Client: My target is an internalin from Gammaproteobacteria, possibly a single domain of it.

Target sequence: MKHSLYWLSLSLTIFVLTGCEGYTYTFNQQPIFSPETLFSDFNIKDTALKSCVEQAIFDQNVTKSTQLTHLNCSNAGISKLAGLEIFTGLTHLNLNGNHLTEIKPLLFLSHIQVILLGANKHLLCSDAQLLANNMSGSIKLPTHCSK

Starting minibinder, 94 residues: LIEQIKQLIEKVKKAVKAFEQIKGKSAATKLALRKYQDNLEAHQLVLYMEQQMPSEHKEEIKQLIEFGKQQLKQIFEQYLRNRAREARGLPINN

Computed backbone of the complex, before any changes:
């Protein structure tokens, strides 16, 4: 709420300068082309993860949560994954070089093929090993969990 | 929160059992069953991890429980839509 007031002024300026975004192409005053809106109905509180997910949604033109299949968030400063569980279509997930301590949201990614968890120095190896043993994909653990 | 996870697990077990007993499983039935089984496994693992080492961040566990409840509704609703699509000879949606 409070941030919306600051962004209202900035948004008005940006819209004037960039007035072509999200335009509708019409014929005889009826829309004949309207781009779909990007998926935005998610709750990720870790700002680094949120920014990475938003960029991936934009890059892949994702309009539904299940359409996000590839997410590369390496070395992004991510600590928490809460909210990632809704992206159940993820098949490839790079989380190398972050500060992860909990990975329970990953348990809900039933289509996963690859998860990279390298260089997460504070990750509990018991959790990482449970994930690797119970998920069908290829899961690369941090070196401190490899022994 | 452990009791809430256990209650959710029991609901999912009933859905799995009901779908396992369906004769002549269509593609829609097989997909719904798989999604229920995935939900069950995820929550059983969450329960196990919480029993061994309770999370300091209870709000994240609450978020996972609510997501699991929403998944149960969505799995059944998608199942009904996919059954309707199969009746019209259309491919199912995930």
């Amino acid at each position: 709420m409070k941030h919306s007031l600051y962004w209202l002024s900035l948004s008005l300026t940006i819209f004037v300068l960039t007035g072509c975004e999200g335009y509708t192409y019409t014929f005889n005053q009826q829309p004949i082309f309207s781009p779909e809106t990007l998926f935005s109905d998610f709750n990720i509180k870790d700002t680094a993860l949120k920014s990475c997910v938003e960029q991936a949604i934009f890059d892949q033109n994702v309009t539904k949560s299940t359409q996000l299949t590839h997410l590369n968030c390496s070395n992004a400063g991510i600590s928490k994954l809460a909210g990632l569980e809704i992206f159940t279509g993820l098949t490839h997930l790079n989380l190398n070089g972050n500060h992860l301590t909990e990975i329970k949201p990953l348990l809900f990614l039933s289509h996963i093929q690859v998860i990279l968890l390298g260089a997460n120095k504070h990750l509990l190896c018991s959790d990482a090993q449970l994930l690797a043993n119970n998920m069908s994909g290829s899961i690369k653990l941090p070196t401190h969990c490899s022994k | 929160l452990i009791e809430q996870i256990k209650q959710l697990i029991e609901k999912v077990k009933k859905a799995v059992k009901a779908f396992e007993q369906i004769k002549g499983k269509s593609a829609a039935t097989k997909l719904a069953l798989r999604k229920y089984q995935d939900n069950l496994e995820a929550h059983q693992l969450v329960l196990y991890m919480e029993q061994q080492m309770p999370s300091e961040h209870k709000e994240e566990i609450k978020q996972l429980i609510e997501f699991g409840k929403q998944q149960l509704k969505q799995i059944f609703e998608q199942y009904l839509r996919n059954r309707a699509r199969e009746a019209r000879g259309l491919p199912i949606n995930n």

What is the site like?

Consultant: The site is largely helical. The target's L107, F108 and L130 offer a hydrophobic surface, with charged K80, E85, E102 and K104 nearby. The binder covers it with its second and third helices and the loop between them. All the structures and binding changes discussed here are computational predictions, not experimental observations.

Client: What does Y48Q do to the starting binder?

Consultant: Predicted affinity rises, and this variant becomes the best design so far. On helix 2, glutamine rests against the target's L130 just as tyrosine does. The aromatic ring seems dispensable, though the contacts do not explain the gain.

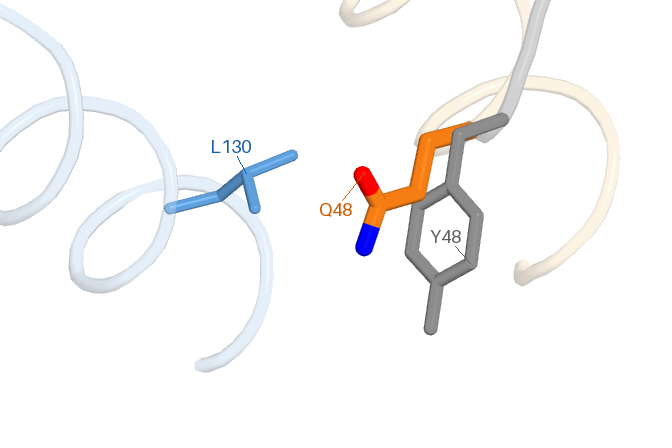
Y48Q beside the target's L130, with the old side chain gray, the new one orange and target residues blue. Only one of the repeated predictions is pictured each time, with dashes for its possible hydrogen bonds; the description keeps to bonds found in a majority of the models.

Client: With Q48 kept, what about L64V and F67L together?

Consultant: The pair is predicted to be very harmful. On helix 3, L64 lies against the target's E85, K104, P105 and F108, and F67 against its E85, I86 and F108. Smaller side chains may leave this patch underfilled, but the variant has no reliable placement, and neither substitution can be blamed individually.

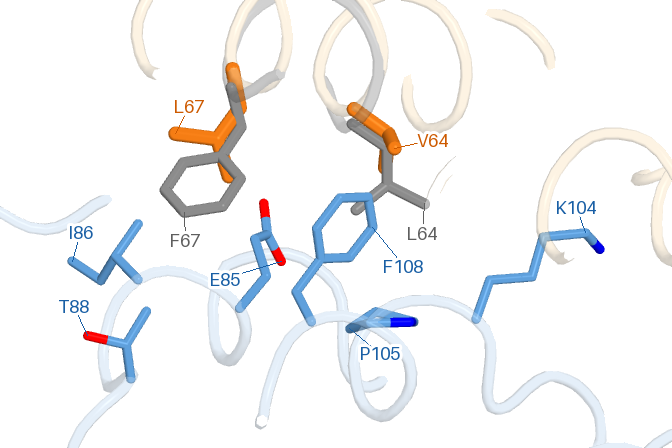
L64V and F67L with the target's E85, I86, K104, P105 and F108.

Client: And F67I alone?

Consultant: Predicted affinity falls sharply, and the binder's position becomes uncertain. Isoleucine is still hydrophobic, so the target's I86 and F108 probably call for the reach and flat face of phenylalanine.

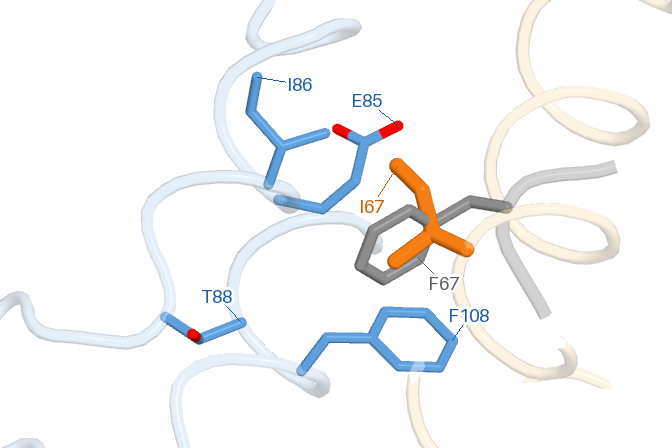
F67I with the target's E85, I86, T88 and F108.

Client: How does H57R fare in the loop?

Consultant: It is far less likely to bind, by the model. H57 only grazes the target's K80. Arginine would bring a positive charge near that lysine, so repulsion is plausible, though there is no dependable structure to confirm it.

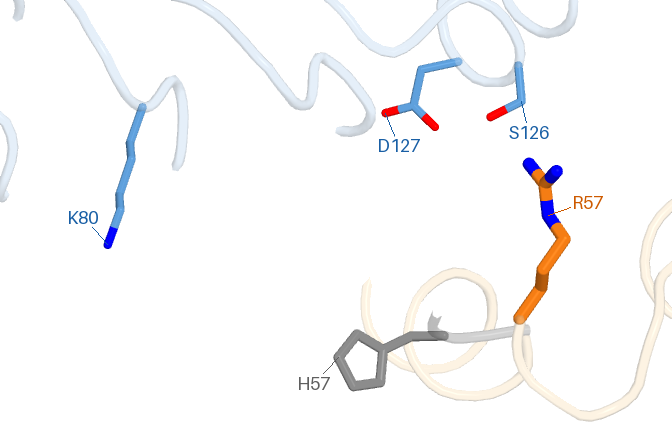
H57R with the target's K80, S126 and D127.

Client: What happens with L64R?

Consultant: The modelled interface deteriorates badly, leaving no convincing fit. Leucine nestles against the target's P105 and F108. Arginine would probably bury a charge there, next to the target's already positive K104.

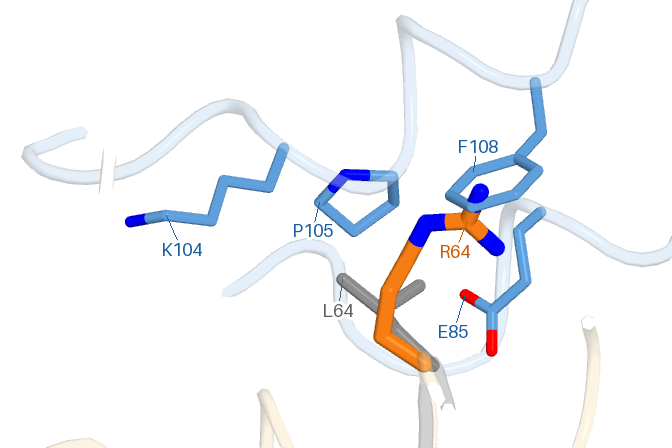
L64R with the target's E85, K104, P105 and F108.

Client: What about a different ring, F67H?

Consultant: That is predicted to be very harmful, with the binder's orientation left unresolved. Histidine is smaller and more polar than phenylalanine, and likely a poor partner for the target's nonpolar I86 and F108.

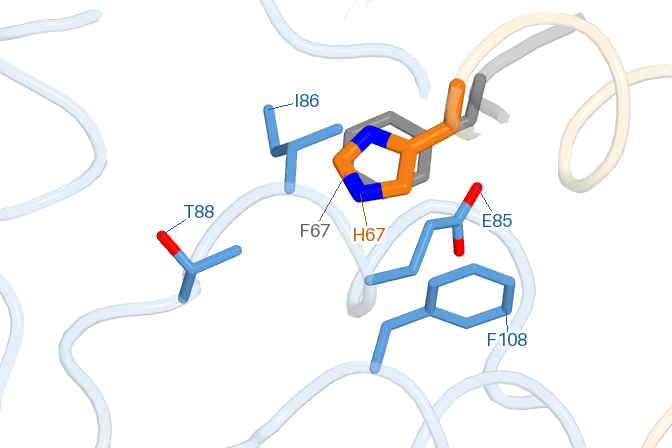
F67H with the target's E85, I86, T88 and F108.

Client: And Q63H, on helix 3?

Consultant: It is predicted to be harmless but no improvement, so Q63 stays. A hydrogen bond to the backbone of the target's N43 gives way to one with its E85, apparently an even trade.

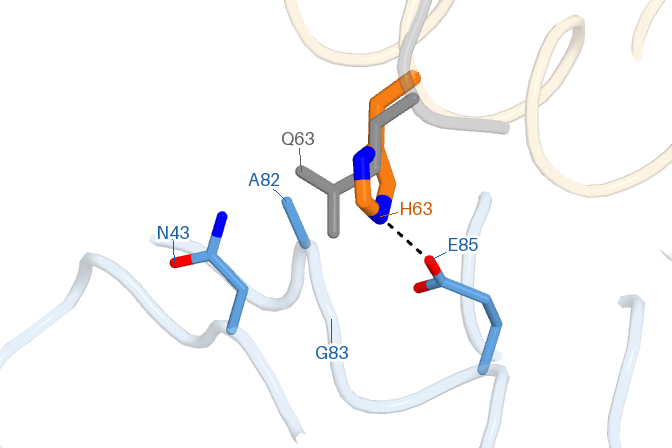
Q63H with the target's N43, A82, G83 and E85.

Client: What comes of M49Y with E56N?

Consultant: Predicted affinity falls steeply, and no trustworthy complex emerges. M49 on helix 2 fits among the target's K104, L107, D127 and L130, whereas the loop's E56 just brushes the target's E102. A rigid ring may not fit where flexible methionine does, but the two effects cannot be separated.

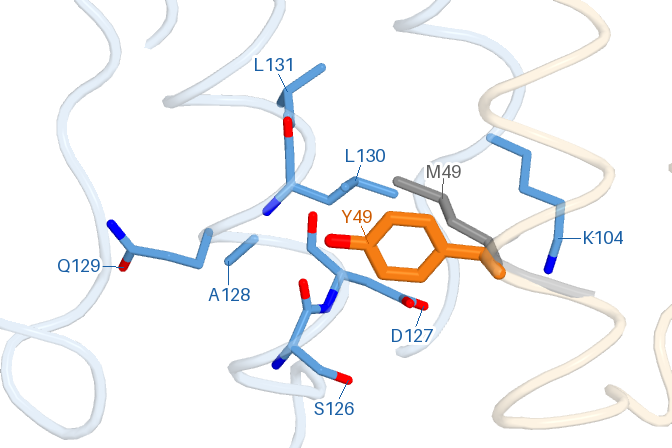
M49Y with the target's K104, D127, L130 and L131.

Client: How about V46R?

Consultant: By the model, this variant is much less likely to bind, and its placement is unclear. V46 on helix 2 touches the target's F108, and a long, charged side chain presumably suits that nonpolar spot poorly.

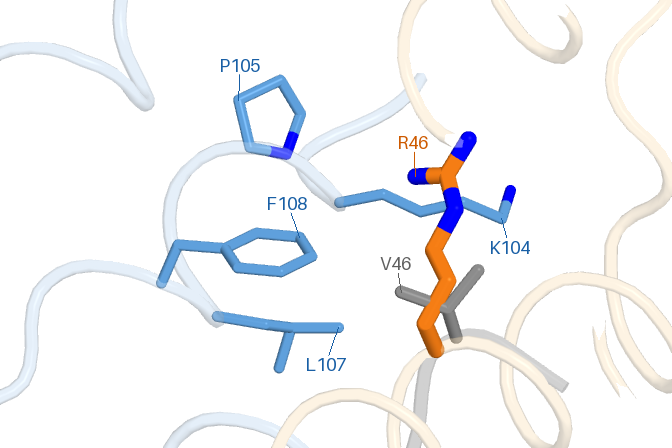
V46R with the target's K104, P105, L107 and F108.

Client: What does E50Q do?

Consultant: The modelled interface deteriorates severely, with no settled arrangement. E50 on helix 2 forms a salt bridge with the target's K104. Glutamine is nearly the same shape but neutral, which suggests that the charge is what matters.

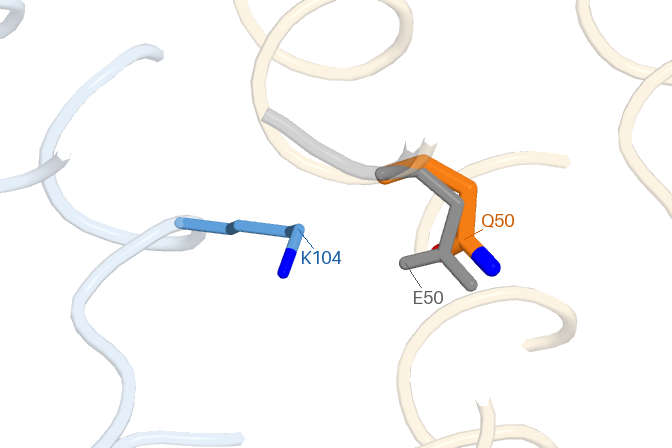
E50Q with the target's K104.

Client: And E60F?

Consultant: It is predicted to be very harmful. E60 on helix 3 leans on the target's A82, near the like charge of its E102. Phenylalanine would remove that repulsion, yet yields no credible complex. Perhaps the ring is too bulky for this partly polar spot.

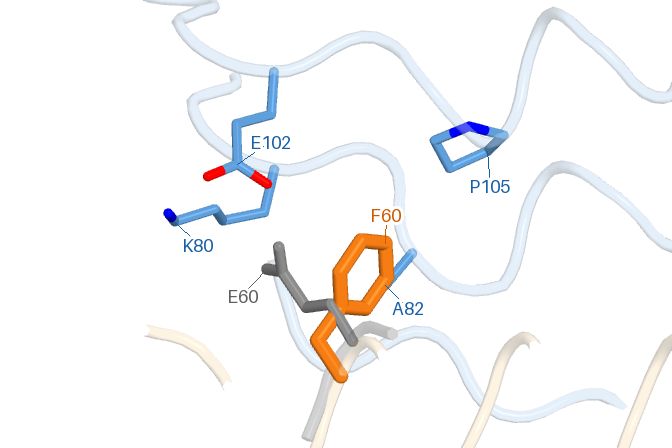
E60F with the target's K80, A82, E102 and P105.

Client: What about A42L combined with F67Y?

Consultant: Predicted affinity drops a long way, and the binder cannot be placed reliably. Its A42 and F67 meet the target's F108 from different helices. Both substitutions add bulk, and either could crowd that residue.

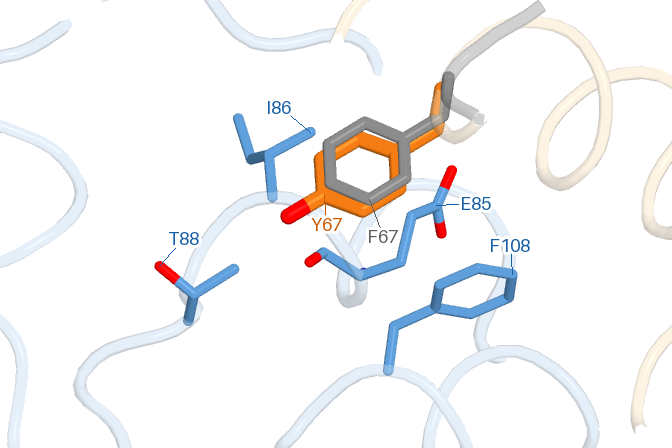
F67Y with the target's E85, I86, T88 and F108.

Client: And V46P with E56K?

Consultant: Binding is far less likely, by the model, and the geometry is uncertain. Proline may distort helix 2 where valine meets the target's F108. The charge reversal near the target's E102 could also contribute.

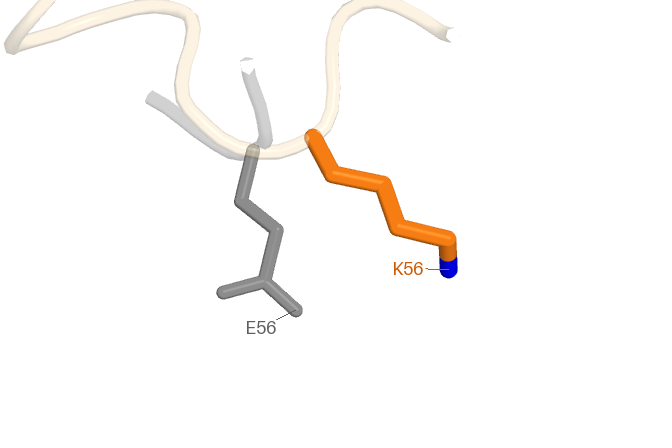
E56K, with no target residue close enough to be drawn.

Client: What do M53Y and S55E do together in the loop?

Consultant: The modelled interface deteriorates drastically, and no clear binding arrangement remains. M53 rests on the target's L124, and S55 hydrogen-bonds to its E102. Glutamate at 55 would face another negative charge, and tyrosine at 53 might fit poorly, so either could be responsible.

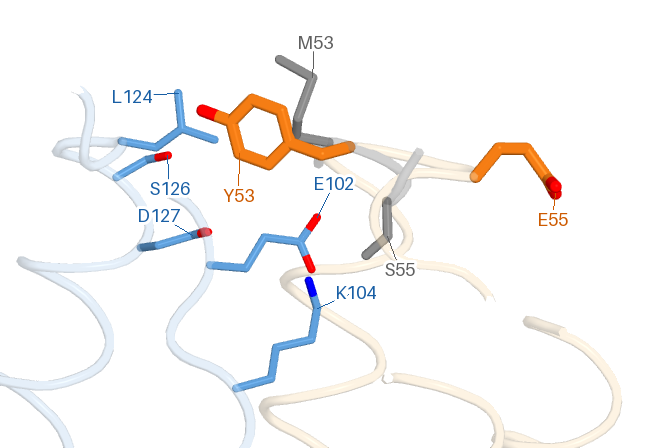
M53Y and S55E with the target's E102, K104 and L124.

Client: How does E41K fare?

Consultant: Predicted affinity rises greatly, and K41 joins Q48 in the best design so far. Glutamate on helix 2 hardly reaches the target's N134, while lysine lies along it and hydrogen-bonds to its backbone. Lysine is longer and can donate to a carbonyl oxygen, which probably explains the gain.

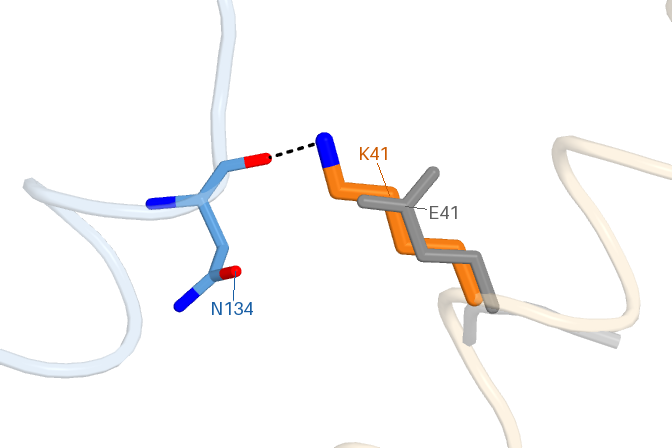
E41K with the target's N134.

Client: What about V46L with H57D?

Consultant: The pair is predicted to be helpful, and both enter the best design so far. Where valine touches the target's F108, leucine lies against its K104 and L107. In the loop, H57, which in the K41 design hydrogen-bonds to the target's K80, gives way to an aspartate that forms a salt bridge with it. The binder's Q63 also shifts its hydrogen bond from the target's N43 backbone to E85. Both the nonpolar fit and the charge pairing are plausible causes, and neither is tested alone.

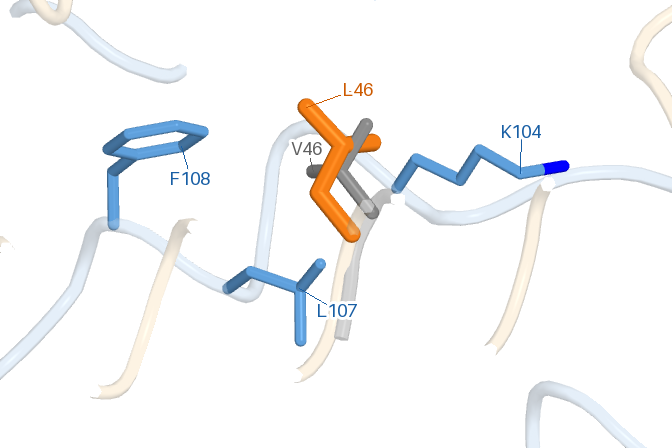
V46L with the target's K104, L107 and F108.

Client: And S55Y?

Consultant: Predicted affinity falls, so S55 stays. Tyrosine keeps the hydrogen bond to the target's E102 and adds packing against its E102 and K104. Elsewhere, the binder's M53 backbone and Q63 gain hydrogen bonds, to the target's K104 and N43 backbone respectively, while its I61 loses contact with K104. The large ring may disturb the fit around that lysine, but the contacts do not clearly explain the loss.

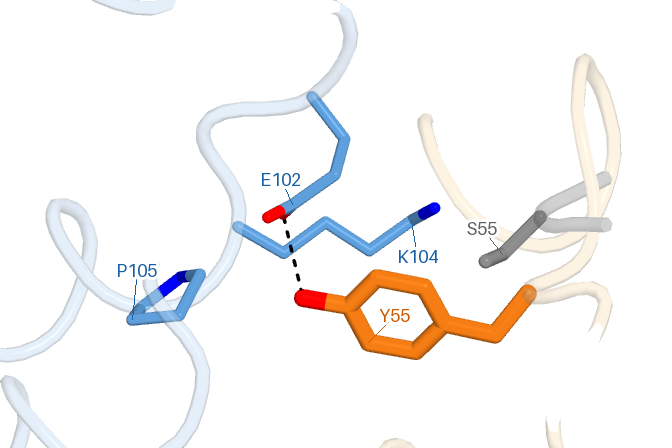
S55Y with the target's E102, K104 and P105.

Client: What comes of H43L with M53K?

Consultant: This variant is more likely to bind, by the model, and both substitutions are kept. Each position retains its partner on the target, F108 for 43 on helix 2 and L124 for 53 in the loop. The binder's E60 gains a hydrogen bond to the backbone of the target's A82, and F67 now also reaches the target's T88. Leucine may suit F108 better than polar histidine does, but the credit cannot be divided.

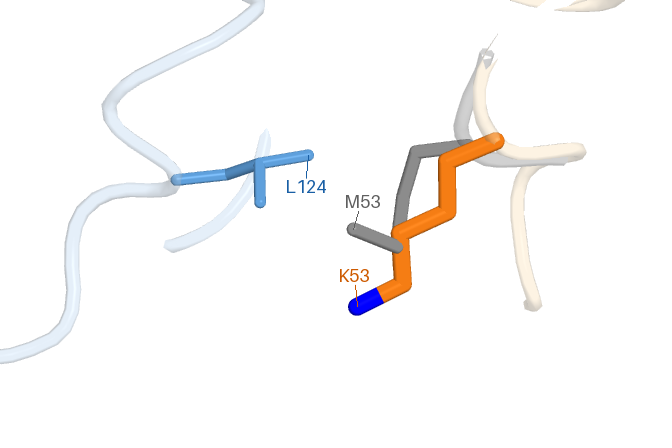
M53K with the target's L124.

Client: Which design is best overall?

Consultant: The one carrying E41K, H43L, V46L, Y48Q, M53K and H57D. Its predicted affinity is far above that of the start, and its interface is modelled with confidence.

Final sequence: LIEQIKQLIEKVKKAVKAFEQIKGKSAATKLALRKYQDNLKALQLLLQMEQQKPSEDKEEIKQLIEFGKQQLKQIFEQYLRNRAREARGLPINN

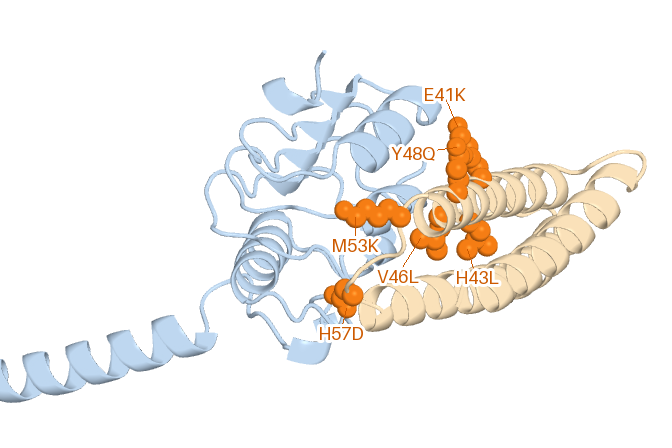
The whole final complex, with the target pale blue, the binder pale orange and the side chains that differ from the start as orange spheres.

Client: So what does this target want from a binder?

Consultant: The predictions favor a closely fitted nonpolar core over the target's P105, L107, F108 and L130. On the binder, that means leucine at 64, phenylalanine at 67, an aliphatic side chain at 46, and probably alanine at 42, leucine at 43 and methionine at 49, though those three are only varied alongside other positions.

Around the core, they favor complementary polar partners: glutamate at 50 for the target's K104, lysine at 41 for its N134 backbone, a small serine at 55 for its E102, and probably aspartate at 57 for its K80. Glutamine is preferred to tyrosine at 48, and 63 accepts glutamine or histidine.

They argue against arginine at 46, 57 or 64, neutralizing E50, replacing F67, bulky rings at 55 or 60, and probably proline within helix 2.